A glycine, the one amino acid without a side chain, lies in a helix at the heart of this binding site, among leucines and cysteines and within a broad ring of acidic residues. The target is a DUF416 domain-containing protein from Chitinophagaceae, possibly a single domain of it, and the binder is a helical miniprotein of 65 residues. Every structure and outcome here is computed, with the effect of each swap inferred from predictions and never measured.

Target sequence: MVFIEFEKSLKQRAQLLSYQDRISHGISICKRLFPYYKEFVNESSFGNPDVLLDSIRFVETGKQDSDQLHEFLESLEEVCPDTEDYDGGEFALNACGAVNALLLQVAEPNDEEHYIEIAMSYYDTIDAKVHDENEEELSEEEIENHPLLIEARHFLLNF

Starting binder: MTIKKIKSLLEKISKLSLSNKIKAKLYQLVYIILANAESDDKIWVFRNIFRVKKLIFRLKREEKK

Backbone model:
Amino acid sequence: MVFIEFEKSLKQRAQLLSYQDRISHGISICKRLFPYYKEFVNESSFGNPDVLLDSIRFVETGKQDSDQLHEFLESLEEVCPDTEDYDGGEFALNACGAVNALLLQVAEPNDEEHYIEIAMSYYDTIDAKVHDENEEELSEEEIENHPLLIEARHFLLNF
Amino acid sequence: MTIKKIKSLLEKISKLSLSNKIKAKLYQLVYIILANAESDDKIWVFRNIFRVKKLIFRLKREEKK
């Protein structure tokens, strides 16, 4: 499946999902990405994993306290690394970006673009991992057929 | 403070190994965010901060390919 077809399929699926499905799937994605952020904090000594965990737990409660939501959004920005300052910062950026988009999905329940951003944060993480494991440039066919990217597309499209 | 953090993006962009044309577009986006930094639409502000951060990452990734 080429990326354009994947992106179209993801957008179509996001439009068919209910708010509750977008939140449930978004939580699952954020939990899958969290270990990358935790490892980043352990290696860099920058950030705070509790900010991501507390944000996910807030979403899990189903509460829609606007003041708490804004506090989580601000705290999340504070603990997100600038990728130029840290090795492996892109993995932490994508983990933080997914949680940020999850909070935004709560804030704007009818905007499925936030869910798409959560899903793309996962895809971008797997894409980055694939490119890091292969020092040589991959062809479009090698990327399309890479086992990890096949798995990632299947996971995102079959929630 | 959010405004101070948004302004720090301008300095970080200046130090990136990207073309001046690409940097000019990034500056444009950050200035738009700054113009809205004190708005009541905090959702818009935080959405766009992360969009810029992810865009910088993608542009740096493409330069390395």

That glycine is the target's Gly97, and the binder's Phe50 rests against it. Phe50 belongs to the binder's third helix, which supplies most of the interface, while the first helix adds Lys5 and Lys12. Each trial makes one swap in the template, meaning the best design so far, which at first is the starting binder.

Lys65Asn leaves predicted affinity unaltered. Lys65 is the binder's last residue, in the loop beyond the third helix, and lies against the target's His131. Asparagine only grazes His131 and Glu137, so the lysine's contact seems to be worth little. The template is unchanged.

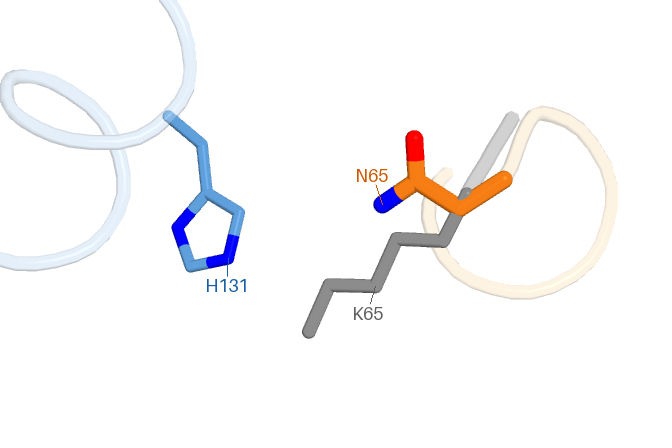
Lys65Asn near the target's His131, with the old side chain in gray, the new one in orange and target residues in blue. Only one of the repeated predictions is pictured each time, with dashes for its possible hydrogen bonds; a bond that most other predictions lack is treated as absent in the text.

With Lys5Asn in place, the binder is predicted to match the template. Lys5 lies along the target's Glu77 and Glu78 and forms a salt bridge, a pairing of opposite charges, with Glu77. The short, neutral asparagine hardly reaches Glu77, while the binder's Lys60 picks up a bridge to Glu84. The new pairing may offset the lost one, but the swap is not kept.

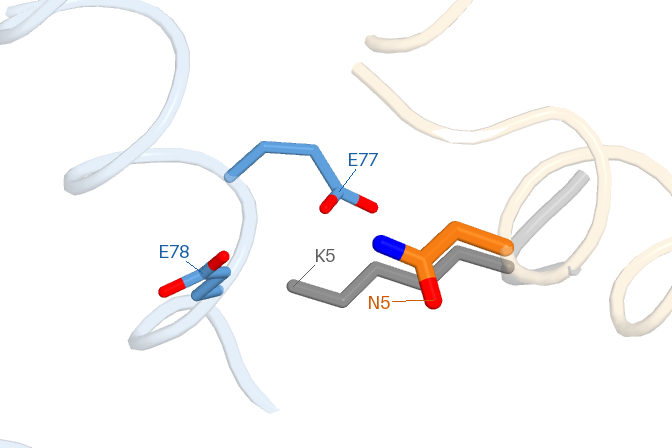
Lys5Asn beside the target's Glu77 and Glu78.

Phe50Lys is unfavorable for predicted binding. The phenylalanine ring nestles among the target's Leu76, Glu77, Cys80, Cys96, Gly97 and Asn100, and with lysine the complex can no longer be modelled reliably. Although the target is acidic overall, this patch is largely uncharged. A flexible lysine probably fills it poorly and pays a price for shedding the water around its charge.

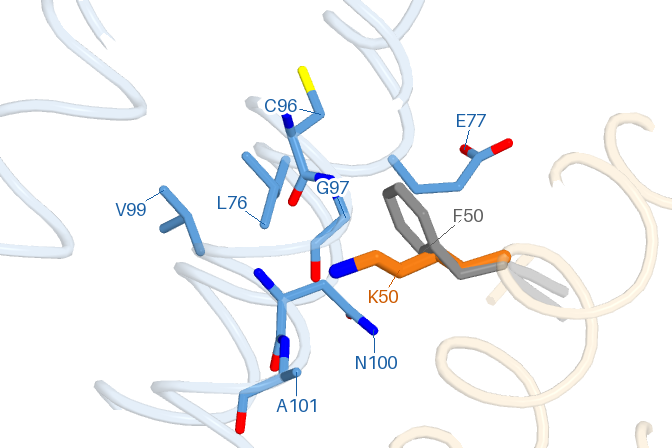
Phe50Lys laid onto the earlier design's pose, with the target's Leu76, Glu77, Cys96, Gly97, Val99, Asn100 and Ala101.

Predicted affinity holds level with Lys5Leu. Leucine still leans against the target's Glu77 but cannot pair with its charge, and the binder's Lys53 takes up a salt bridge there. Nearby, the binder's Leu16 gains contact with Glu84, while Lys12 loses its hold on Glu84 and Asp85. Since polar and nonpolar replacements both pass, the charge at position 5 looks dispensable in this template, which keeps its lysine.

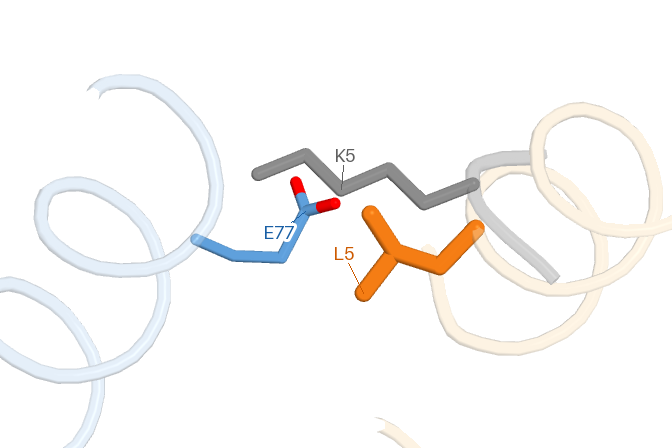
Lys5Leu beside the target's Glu77, with the old binder laid onto the new pose.

With Lys65Glu in place, the binder is expected to outbind the template. The contact with the target's His131 disappears, and glutamate finds no lasting partner, though the binder's Phe57 now meets Thr83. These contacts do not readily explain the gain. Asparagine removed the positive charge without effect, so the negative charge may matter, perhaps by pairing with the binder's own basic residues. This variant becomes the template.

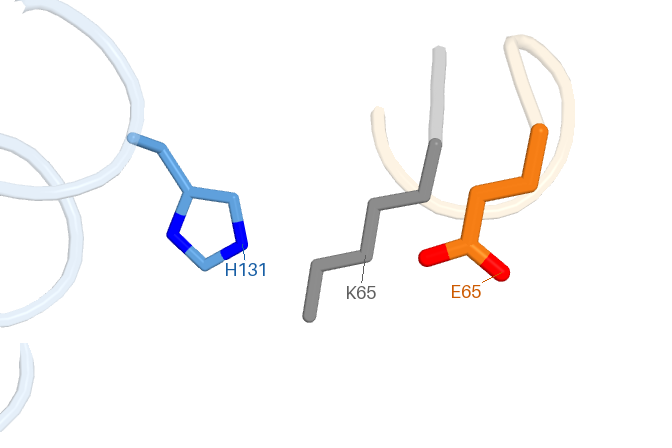
Lys65Glu near the target's His131.

Leu16Thr is predicted to weaken binding. Leu16, in the loop after the first helix, only brushes the target's Glu84, and threonine loses even that. Farther away, the binder's Phe50 and Lys53 both come off Leu93, and Lys53 loses its salt bridge to Asp82, despite new bridges from Lys5 to Glu78 and from Lys60 to Glu84. Leucine may help set how the binder's helices sit against the target, and it stays.

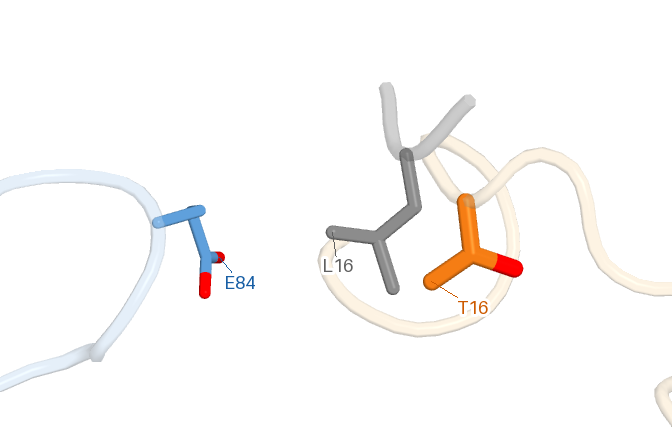
Leu16Thr near the target's Glu84.

Predicted affinity is severely compromised by Lys12Tyr. In the template, Lys12 reaches from the first helix to lie against the target's Asp82 and form a salt bridge with it. The tyrosine variant yields no trustworthy model of the complex. A rigid, neutral ring is likely a poor substitute for a flexible cation beside this acidic loop.

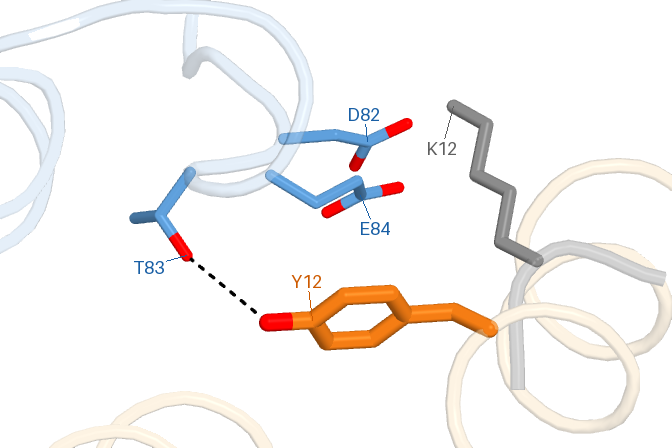
Lys12Tyr with the target's Asp82, Thr83 and Glu84.

With Ile56Asp in place, the binder is predicted to fall far short of the template. Ile56, in the third helix, has no persistent contact with the target, yet the variant cannot be placed with any certainty. Lost contacts cannot account for this. Aspartate is a poor helix former and may disturb the binder's own packing, or its charge may be repelled by the target's nearby Glu84.

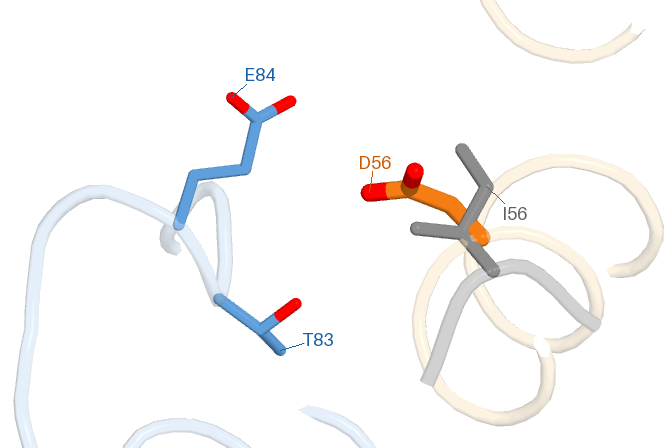
Ile56Asp with the target's Thr83 and Glu84.

Lys12Leu is strongly unfavorable for predicted binding. Leucine suits a helix and offers hydrocarbon surface, as the stem of lysine does, but it cannot form the salt bridge to the target's Asp82. Again no dependable binding mode emerges. Taken with the tyrosine result, this suggests that nonpolar contact cannot replace the charge here.

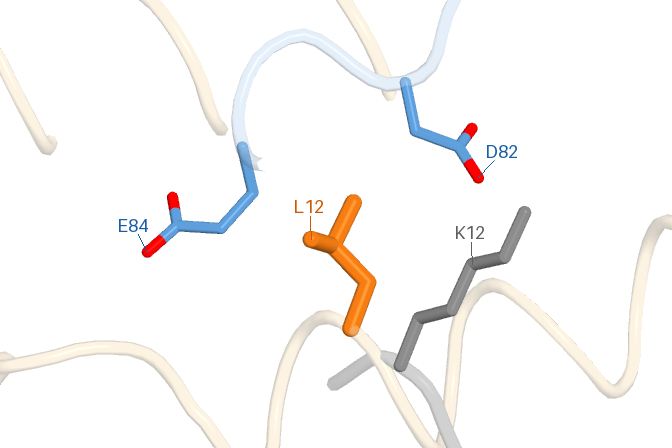
Lys12Leu with the target's Asp82 and Glu84.

Predicted affinity drops steeply with Lys54Phe. Lys54, one helical turn beyond Phe50, uses its whole length: it runs along the target's Leu93, forms a salt bridge with Glu117 and donates a hydrogen bond to Ser121. Phenylalanine could in principle cover the leucine but can satisfy neither polar partner. That may be why the modelled complex becomes uncertain.

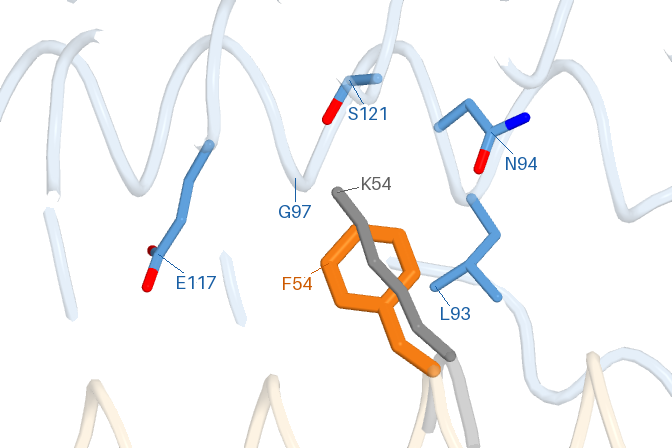
Lys54Phe among the target's Leu93, Asn94, Gly97, Glu117 and Ser121.

With Lys12Asn in place, the binder is expected to underperform the template. Asparagine merely skims the target's Asp82 and Glu84, where lysine made a salt bridge to Asp82, and the binder's Arg58 also loses its bridge to Asp124. The penalty is milder than for tyrosine or leucine. A small polar group is perhaps easier to accommodate beside carboxylates, though it lacks the reach and charge to hold them.

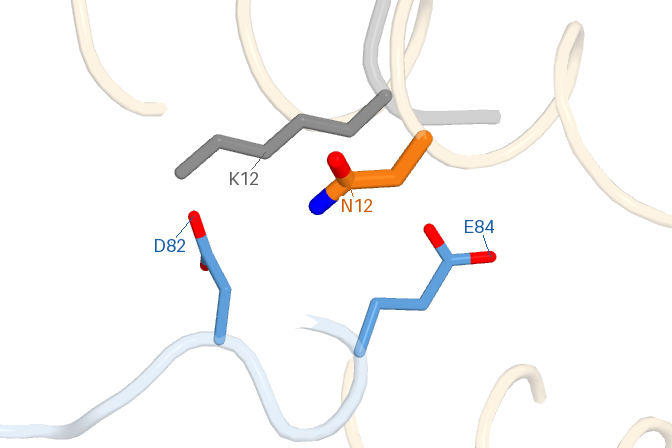
Lys12Asn with the target's Asp82 and Glu84.

Lys12Arg is strongly favorable for predicted binding. Where lysine engaged only the target's Asp82, arginine lies against both Asp82 and Glu84 and forms salt bridges with each. Its longer side chain ends in a broad guanidinium group, well suited to spanning neighboring carboxylates.

The benefit may extend along the first helix, where Lys5 gains contact with the target's Glu74, a hydrogen bond to that residue's backbone and a salt bridge to Glu78. The binder's Lys53 gives up its bridge to Asp82. The new template carries Lys12Arg/Lys65Glu.

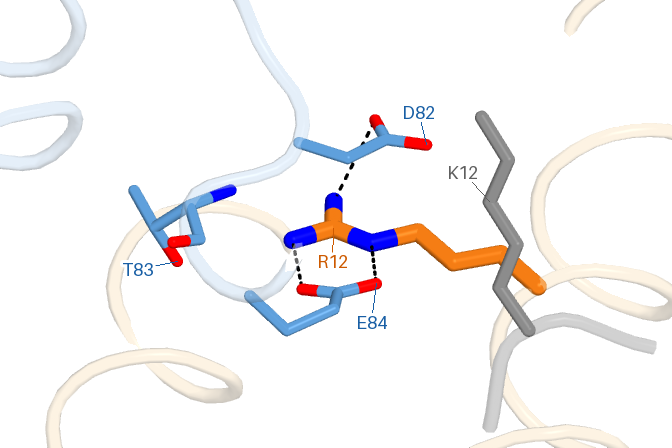
Lys12Arg with the target's Asp82, Thr83 and Glu84.

Predicted affinity falls sharply with Arg12Glu. The swap puts a negative charge where arginine bridged the target's Asp82 and Glu84, and no credible arrangement of the complex is found. Repulsion is the natural explanation. It fits the whole series at position 12, in which every neutral or acidic side chain does worse than the basic ones.

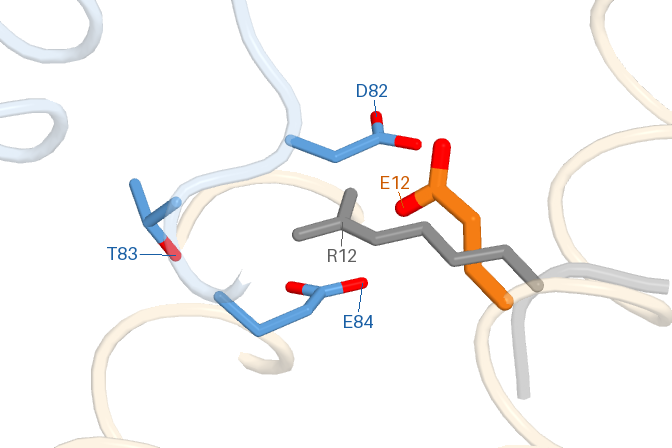
Arg12Glu laid onto the earlier design's pose, with the target's Asp82, Thr83 and Glu84.

With Ser8Lys in place, the binder is predicted to perform much like the template. Position 8 lies in the first helix between Lys5 and Arg12, but neither serine nor lysine makes sustained contact with the target. Extra positive charge seems to bring little without an acidic partner to pair with. Serine is retained.

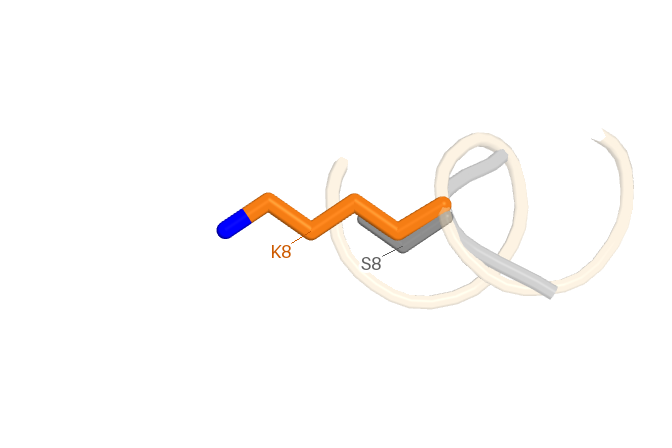
Ser8Lys, with no target residue close enough to be drawn.

Ile43Thr is neutral for predicted binding. Ile43, early in the third helix, touches the target's Leu104, Ala107 and Glu108. Threonine, smaller but similarly branched, keeps Leu104 and Ala107 and lets go of Glu108. Elsewhere the binder's Lys5 settles against Glu78 and Lys53 leaves Leu93. This edge of the interface apparently tolerates a more polar residue, but with no gain the template keeps isoleucine.

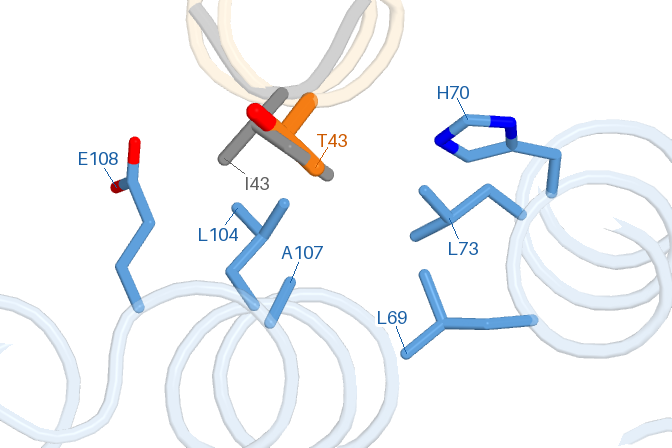
Ile43Thr among the target's Leu69, His70, Leu73, Leu104, Ala107 and Glu108.

Predicted affinity is compromised by Phe57Leu. The phenylalanine ring spans the target's Thr83 and Glu90, whereas leucine contacts Glu90 and Leu93 and leaves Thr83. The binder's Lys60 gains a salt bridge to Glu84, but Lys5 and Lys42 both lose their hold on Glu74. The larger ring may help seat the binder so that these distant contacts can form, and it stays.

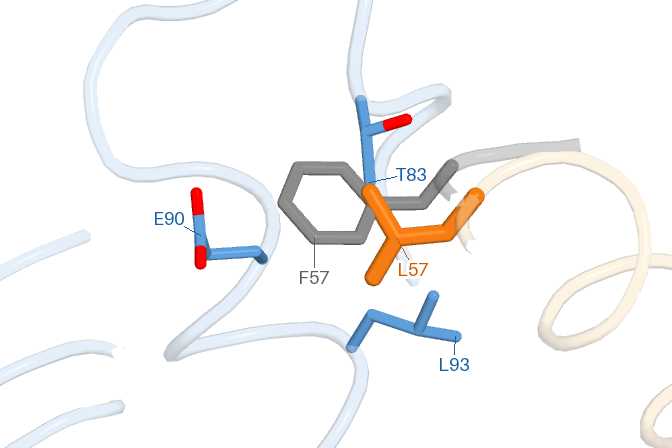
Phe57Leu with the target's Thr83, Glu90 and Leu93.

With Lys54Tyr in place, the binder is expected to lag far behind the template. Tyrosine makes a hydrogen bond to the target's Asp124 but forfeits the lysine's contacts with Leu93, Glu117 and Ser121. The binder's Arg51 steps in at Glu117 and Arg47 pairs with Glu108, yet Arg47 leaves His114, and the bonds from Lys5 and Lys42 to Glu74 break. As with phenylalanine, a ring seems ill suited to a spot that a slender, charged side chain fits.

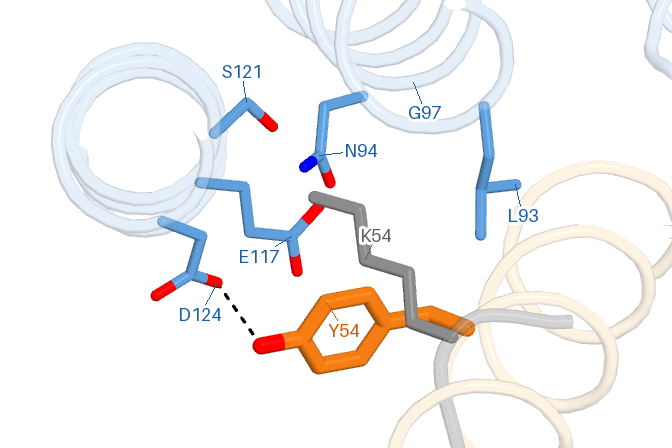
Lys54Tyr among the target's Leu93, Asn94, Gly97, Glu117, Ser121 and Asp124.

The best design overall is Lys12Arg/Lys65Glu. It is predicted to bind far better than the starting binder, with a confidently modelled interface, and the larger step comes from the arginine.

Final binder: MTIKKIKSLLERISKLSLSNKIKAKLYQLVYIILANAESDDKIWVFRNIFRVKKLIFRLKREEKE

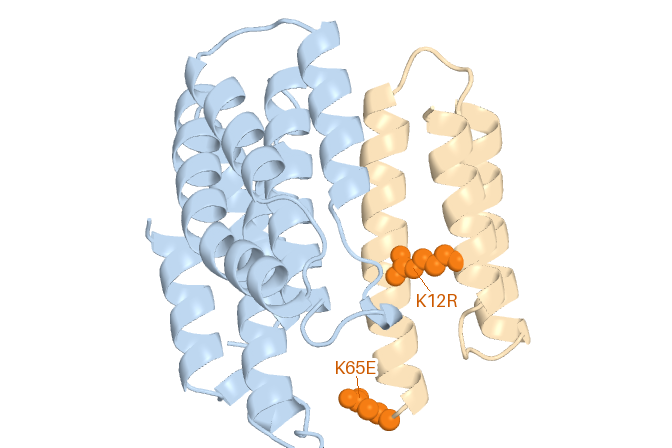
The whole final complex, with the target in pale blue, the binder in pale orange and the side chains changed by Lys12Arg/Lys65Glu as orange spheres.

Against this target, the predictions favor an aromatic center surrounded by well-placed positive charges. The binder's Phe50 covers the patch around the target's Gly97, and Phe57 does better than leucine across Thr83 and Glu90. Position 12 needs a long basic side chain, preferably arginine, to engage the target's Asp82 and Glu84. Position 54 is best left as lysine, which serves Leu93, Glu117 and Ser121 at once. The binder's Lys42, Phe46, Arg47, Lys53, Arg58 and Arg61 also line the modelled interface, though no swap tests them.

The predictions also favor keeping the binder's Leu16 and Ile56, which have little or no contact with the target, and ending the chain in glutamate. Positions 5, 8 and 43 tolerate the swaps tried, although position 5 is tested only before Arg12 arrives. The choices to avoid are neutral or acidic residues at 12, aromatic rings at 54, lysine at 50, aspartate at 56 and threonine at 16. Even on so acidic a target, added positive charge is predicted to pay only where it meets a specific partner.